# Nanobody side chains at the surface of HrsA

The target is the heat-responsive suppressor HrsA from Spirochaetota.

Target sequence: MPVLCDFIGQDGFLLHPGFGDARSLFASMLPALGSKCRTEDHEKLLDGLLSREELSSTAIGHECAVPHIHSDLVSETGIVIAVLDRSLDFGEELPVRIVCLLAGPVGETNQHLQLLSRVCQFLYDDEFRARMIACTTVDELRDLVQKRDAR

Starting nanobody, numbered sequentially along the chain: QVQLVESGGGLVQAGGSLRLSCAVSGRTVSTFNTGWFRQAPGKEREFVATIRRSDGETLYADSVKGRFTISRDTAKNMVFLQMNSLKIEDTALYYCAVFSSRSDDIFMVVLKADYWGQGTQVTVSS

Co-folded model of the target and the binder:
């Protein structure tokens, strides 16, 4: 069974990134994919993420959203987690404070379903979400997620 | 008023088979992305299988791939999970769940299902 943190790079934890809207937030998260997605492909990947969001918001309640895309622009599955210092409107009139973005290659659908199911387990845990929001450093956030994922 | 009722669970020996049923009422089953999930005592609920509303494409968790088959029958308005070569590790409460949004995004049934059944228990003994 994949462990969630195997798919989160060292720079894959963002605490209080700057953003104006969903597009600018996603744009700030994509560099954390590192070599999994070339910088020159980021704009196309952004367009895909926003198009997917337009069909059905990935806001799942509990102030969380899980934007995701499956693209041949991505060589290996990557997950980026951002905790926001203010609410972002993701549609459906629900504010979002935690964003877990998944980008992965086409054809890894089974892996992606299993990873997204595990993300959901973490984000529906009220105590865990409260601890994520309370983090004051990236190291604290990373350690929190790593410990939860090890359970 | 959409309702889901699972049935077909029970006690079965390792290596045996069971077929779970999910009776859907209120709407035609082909209007949903549908998933089966399971939860063992003391563990988190996990994804088992899904079938896409638009084309019936199926996807499976690695732990059940090759052993379990999800299918649907629009005439009976039902979804099924055929479980073969059962293992002790398959012991769990099994739920069906559906996602009915305009999106055909199969991942949303995993992230935010609209309707859940109450579950049917499957117990695999040695």
């Amino acid at each position: 069974m994949p462990v969630l943190c195997d798919f989160i790079g060292q720079d894959g934890f963002l605490l209080h990134p700057g953003f104006g809207d969903a597009r600018s937030l996603f744009a700030s998260m994509l560099p954390a994919l590192g070599s999994k997605c070339r910088t020159e492909d980021h704009e196309k990947l952004l367009d895909g993420l926003l198009s997917r969001e337009e069909l059905s918001s990935t806001a799942i309640g509990h102030e969380c959203a899980v934007p995701h895309i499956h693209s041949d622009l991505v060589s290996e599955t990557g997950i980026v987690i951002a905790v926001l210092d203010r609410s972002l409107d993701f549609g459906e009139e629900l504010p979002v404070r935690i964003v877990c973005l998944l980008a992965g290659p086409v054809g890894e659908t089974n892996q992606h379903l299993q990873l997204l199911s595990r993300v959901c387990q973490f984000l529906y845990d009220d105590e865990f979400r409260a601890r994520m929001i309370a983090c004051t450093t990236v190291d604290e956030l990373r350690d929190l997620v790593q410990k939860r994922d090890a359970r | 008023q959409v309702q889901l009722v699972e049935s077909g669970g029970g006690l079965v020996q390792a290596g045996g088979s069971l077929r779970l049923s999910c009776a859907v009422s209120g709407r035609t089953v082909s209007t949903f992305n549908t998933g089966w999930f399971r939860q063992a005592p003391g563990k988190e609920r996990e994804f088992v299988a899904t079938i896409r509303r638009s084309d019936g494409e199926t996807l499976y968790a690695d732990s059940v791939k090759g052993r379990f088959t999800i299918s649907r029958d629009t005439a009976k308005n039902m979804v099924f999970l055929q479980m073969n070569s059962l293992k002790i590790e398959d012991t769990a409460l099994y739920y069906c769940a559906v996602f009915s949004s305009r999106s055909d995004d199969i991942f949303m049934v995993v992230l935010k299902a609209d309707y859940w059944g109450q579950g049917t228990q499957v117990t695999v003994s040695s």

All structures and binding outcomes here were estimated by computation, and none was measured.

## The CDR3 loop

The first mutant carried Lys112→Ile and was predicted to bind more loosely than the starting design, which remained the reference. Both side chains lay against target Ile60, so the added hydrophobicity found no new partner. Elsewhere, binder Asp62 lost its hydrogen bond to target Gln114, and binder Glu44 left target Gln121.

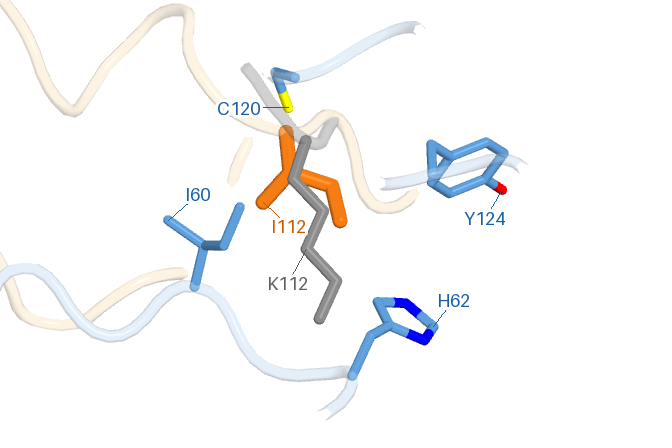
Lys112→Ile near target Ile60 and Tyr124, with the old binder laid onto the new pose, the old side chain gray, the new one orange and target residues blue. These views use one predicted model apiece and draw its polar contacts as dashes; only those that persist from model to model count as bonds in the text.

The computed verdict on Phe107→Tyr was improved binding, and this mutant became the reference. Phenylalanine had touched target His68, His70, Thr109, His112, Leu113 and Leu116. Tyrosine gave up the packing with His68 and Thr109 but formed a hydrogen bond to His70. A ring with a polar edge plausibly suited this mixed patch of histidines and leucines.

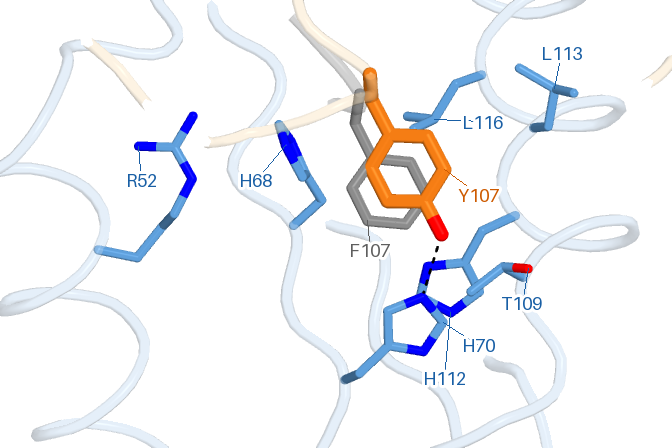
Phe107→Tyr among target His68, His70, His112, Leu113 and Leu116.

Compared with the reference, Asp105→Ser produced much looser predicted binding and was dropped. Aspartate had made a salt bridge with target Arg52 and a hydrogen bond to target His68, whereas serine only grazed Arg52. Being shorter and uncharged, serine probably could not replace the carboxylate beside that positive charge.

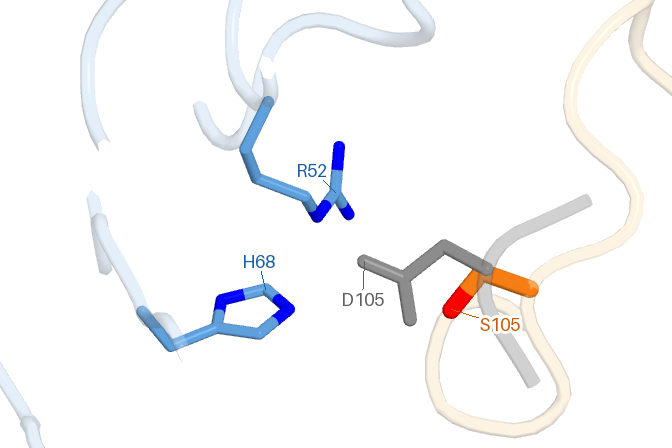
Asp105→Ser beside target Arg52 and His68.

## Positions around the contact surface

Together, Glu57→Leu in CDR2 and Phe99→Pro in CDR3 were predicted to be beneficial, and both entered the reference. Neither position touched the target steadily, before or after. Binder Ser103 gained a hydrogen bond to target Ser56, while binder Lys112 lost one to the backbone of target Ala59. These contacts did not explain the gain, and neither edit could be credited alone.

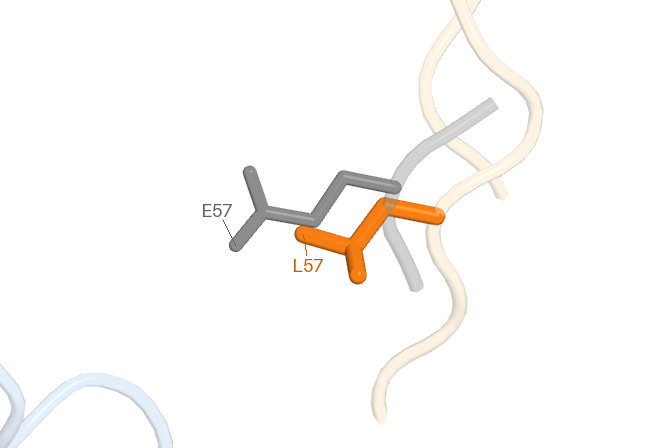
Glu57→Leu, with no target residue close enough to be drawn.

With Ser100→Gly in CDR3, engagement with the target was expected to be preserved, and the reference stayed unchanged. Neither residue made a lasting target contact, so removing the small side chain took nothing from the interface.

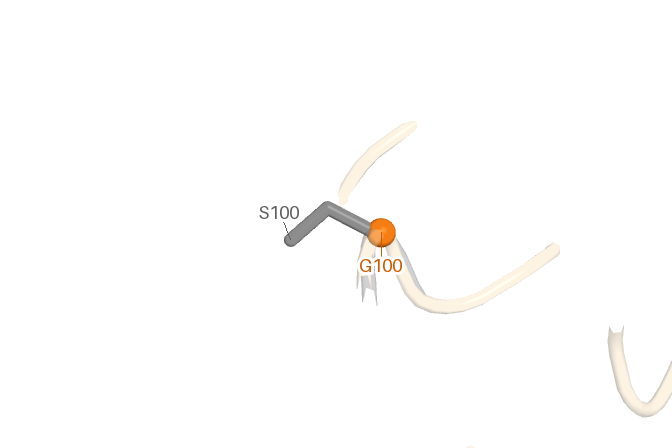
Ser100→Gly, with no target residue near enough to show.

The next mutant, Thr34→Ser in CDR1, was modelled as about as tight a binder as the reference and was not kept. Neither residue steadily reached the target. Binder Leu111 lost contact with target Cys120, at no evident cost.

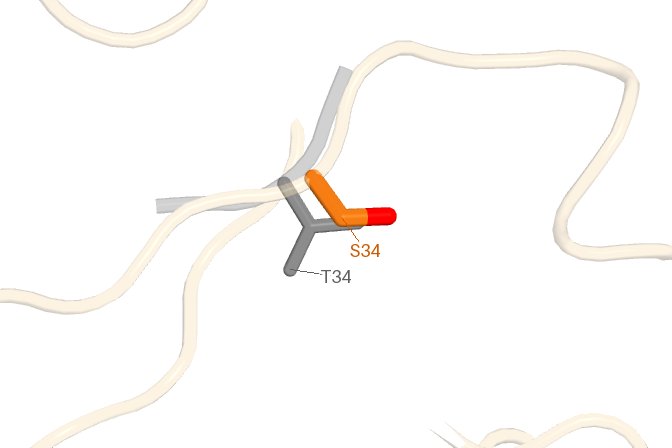
Thr34→Ser, with no target residue within drawing range.

For Phe32→Leu, also in CDR1, the computed verdict was steady binding, and the reference stood. Like the ring it replaced, leucine had no consistent target partner.

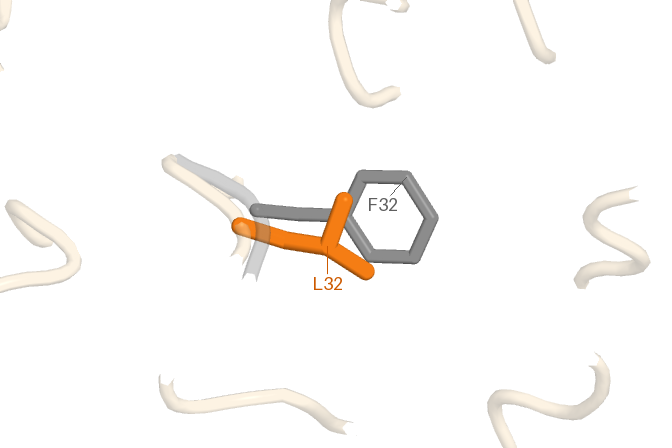
Phe32→Leu, with no target residue close enough to appear.

## CDR3 against the histidines and the adjoining helix

Tyr107→Trp with Ala113→Pro produced tighter predicted binding, and the pair joined the reference. Tryptophan gave up tyrosine's hydrogen bonds to target His70 and the Thr109 backbone, but spread across target His68, His70, Thr109, His112, Leu113 and Leu116. Binder Pro113 brushed target Tyr124, where alanine had made no steady contact.

The binder's framework also gained contacts: Glu44 with target Phe122, Glu46 with target Met1, and Ala61 with target Gln114. The broad indole ring may have covered its patch better, although proline could also have helped by stiffening the loop.

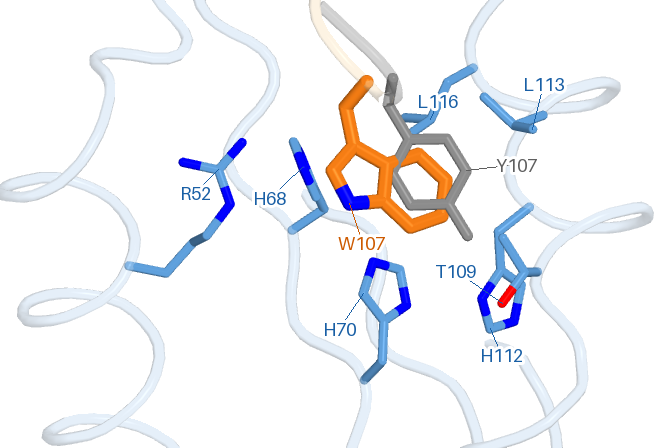
Tyr107→Trp among target His68, His70, Thr109, His112, Leu113 and Leu116.

Trp107→Phe alone was predicted to be detrimental, so tryptophan stayed. Phenylalanine touched the same target residues, but the newly gained framework contacts disappeared. Because binder Pro113 was retained, this mutant isolated tryptophan's advantage over phenylalanine. The larger ring may have buried more surface or seated the nanobody differently.

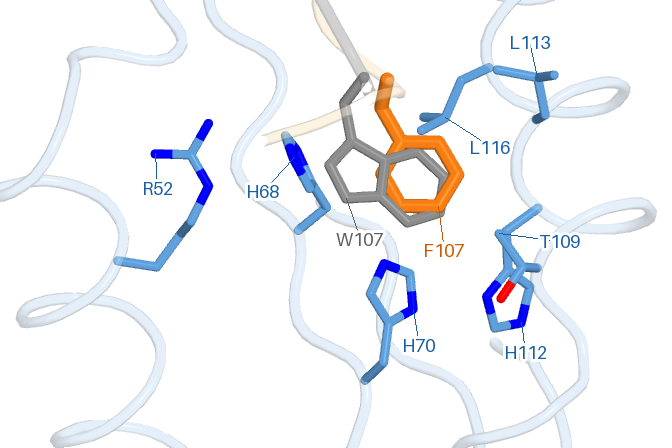
Trp107→Phe facing target His68, His70, His112, Leu113 and Leu116.

With Val110→Pro and Leu111→Phe, engagement was expected to be greatly impaired, and neither edit was kept. Valine had rested against Leu113 and Ser117 of the target helix, which proline only skimmed. Leucine had touched target Thr58, Ile60 and Val66. Phenylalanine exchanged Thr58 for target Leu116 and Cys120 and kept the backbone hydrogen bond to target Tyr124. Binder Glu44 also lost its salt bridge with target Arg148. Either a constrained backbone or a bulky ring could have been responsible.

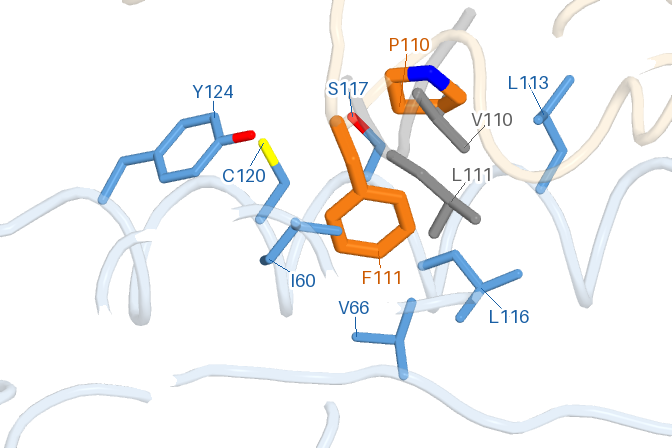
Val110→Pro and Leu111→Phe near target Ile60, Val66, Leu113, Ser117 and Tyr124.

The mutant combining Leu111→Ile and Pro113→Trp was modelled as a far looser binder than the reference and was discarded. Isoleucine likewise traded target Thr58 for Leu116 and Cys120, while tryptophan, like proline, hardly reached target Tyr124. Binder Phe47 lost target Leu113, and binder Asp62 and Asp105 lost hydrogen bonds to target Gln114 and Ser56, respectively. Altered branching or loop shape may have disturbed the fit, but the effects could not be separated.

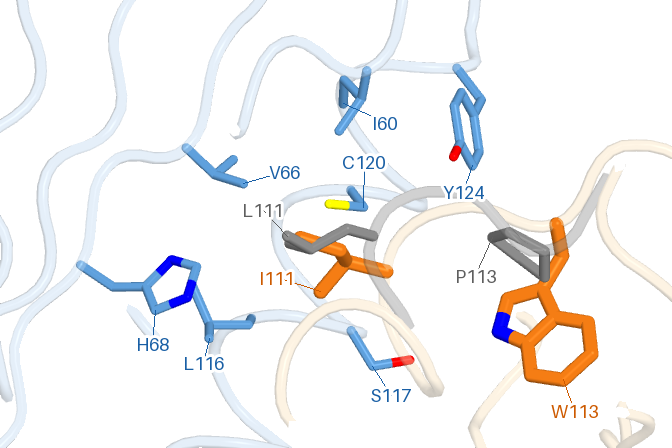
Leu111→Ile and Pro113→Trp near target Ile60, Val66, Leu116, Cys120 and Tyr124.

The computed verdict on Trp107→Pro with Leu111→Ile was sharply worsened binding, and the reference stood. No reliable bound arrangement emerged, so new contacts could not be assigned. Removing the ring that covered the target's histidines and leucines was a plausible cause, though the isoleucine might have contributed.

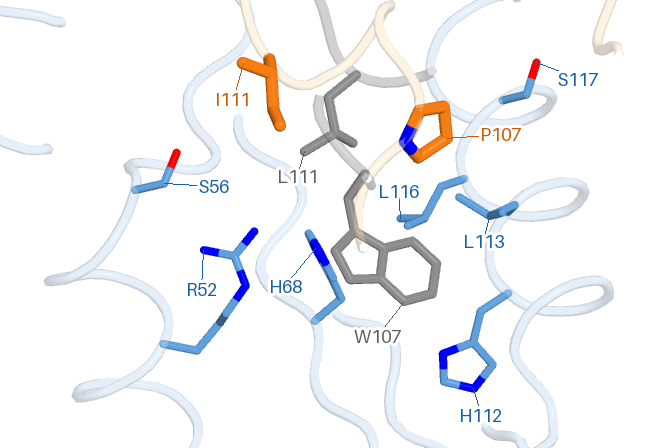
Trp107→Pro and Leu111→Ile, with target His68, His112, Leu113 and Leu116.

Ser100→Gly with Trp107→Phe produced looser predicted binding and was set aside. Binder position 100 still had no steady partner. Phenylalanine kept tryptophan's neighbors, but the framework again lost target Phe122, Met1 and Gln114 contacts. The single mutants pointed to the smaller ring as the likely cause.

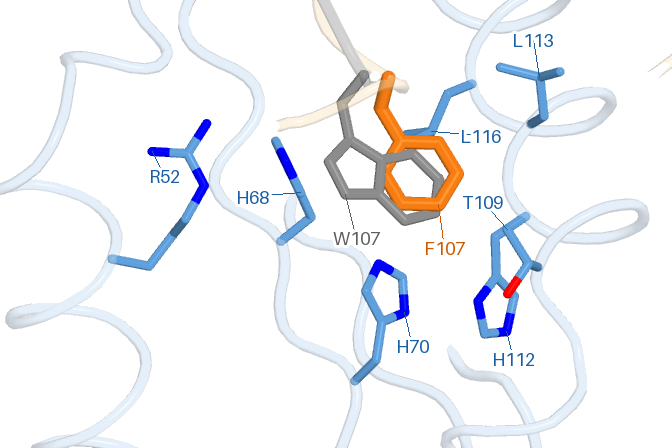
Trp107→Phe beside target His68, His70, His112, Leu113 and Leu116.

Val110→Ile was predicted to be detrimental, and valine was retained. Isoleucine kept target Leu113 and Ser117 and added Leu116, yet those same framework contacts were lost. The extra carbon may have shifted the binder on the helix, so a local gain did not improve the whole interface.

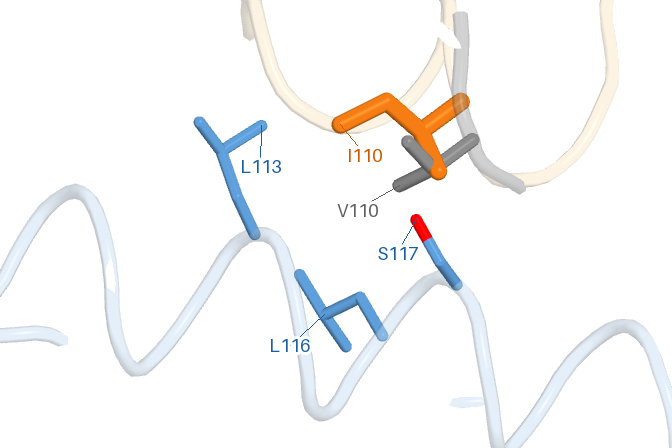
Val110→Ile against target Leu113, Leu116 and Ser117.

With Val110→Trp and Leu111→Val, engagement was expected to be severely impaired, leaving the reference unchanged. The complex could not be modelled with confidence. Tryptophan may have crowded the target helix where valine had fitted, or the shorter residue at binder position 111 may have fallen short of target Ile60 and Val66.

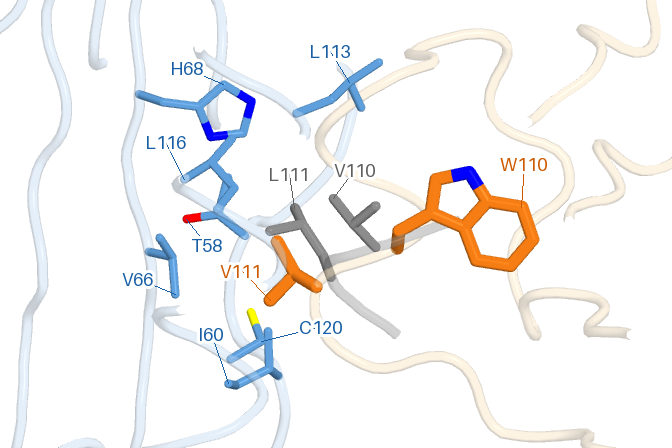
Val110→Trp and Leu111→Val laid onto the earlier design's pose, near target Ile60, Val66, Leu113 and Leu116.

## The rim of the interface

The mutant with Thr50→Asn in CDR2 and Ser103→Arg in CDR3 was modelled as about as tight a binder as the reference and was not adopted. Asparagine, like threonine, only brushed target Leu113. Arginine lay against target Ser56, which serine had merely grazed, but its charge found no salt-bridge partner.

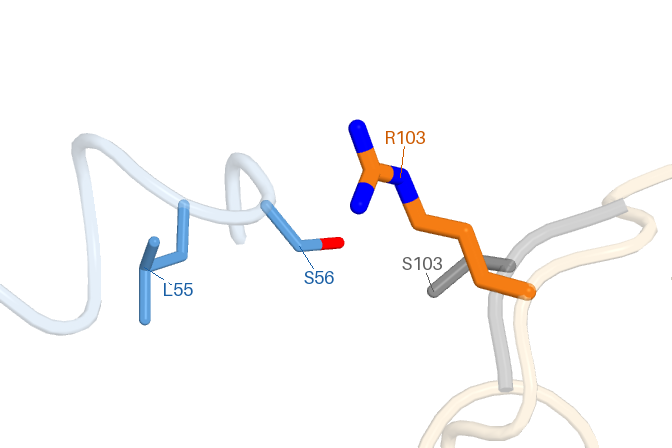
Ser103→Arg near target Leu55 and Ser56.

## What HrsA wants from a binder

The best design was the eighth mutant, which differed from the start by Glu57→Leu, Phe99→Pro, Phe107→Trp and Ala113→Pro. It was predicted to bind far better than the start, with a confidently modelled interface.

Final sequence: QVQLVESGGGLVQAGGSLRLSCAVSGRTVSTFNTGWFRQAPGKEREFVATIRRSDGLTLYADSVKGRFTISRDTAKNMVFLQMNSLKIEDTALYYCAVPSSRSDDIWMVVLKPDYWGQGTQVTVSS

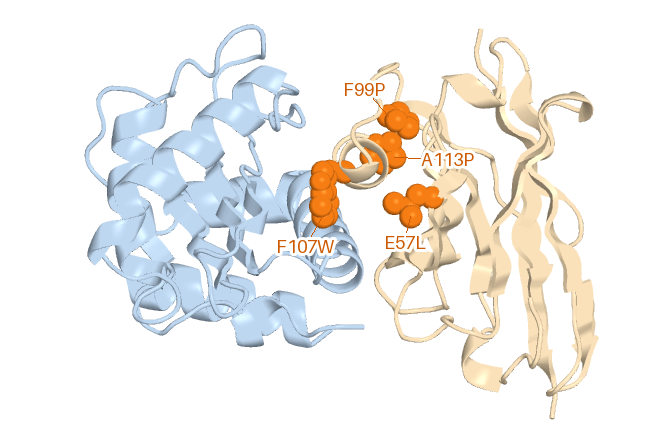
The final complex, with the target pale blue, the binder pale orange and side chains that differ from the start as orange spheres.

The predictions favored a large aromatic at binder position 107, covering the target's histidines and leucines. Tryptophan and tyrosine each outperformed phenylalanine. They also favored aspartate at binder position 105 opposite target Arg52, a compact valine at 110 against the helix, and lysine over isoleucine at 112. Leucine at 111, beside target Ile60 and Val66, was best left alone, although its replacements were only tested alongside other edits.

The binder's framework supported this loop, with Glu44 pairing with target Arg148 and Arg151, and Phe47 joining CDR2's Leu59 against target Leu113. The edits at binder positions 32, 34, 50, 100 and 103 made little difference. The predictions argued against removing the charge at 105, shrinking the ring at 107, or enlarging the side chain at 110.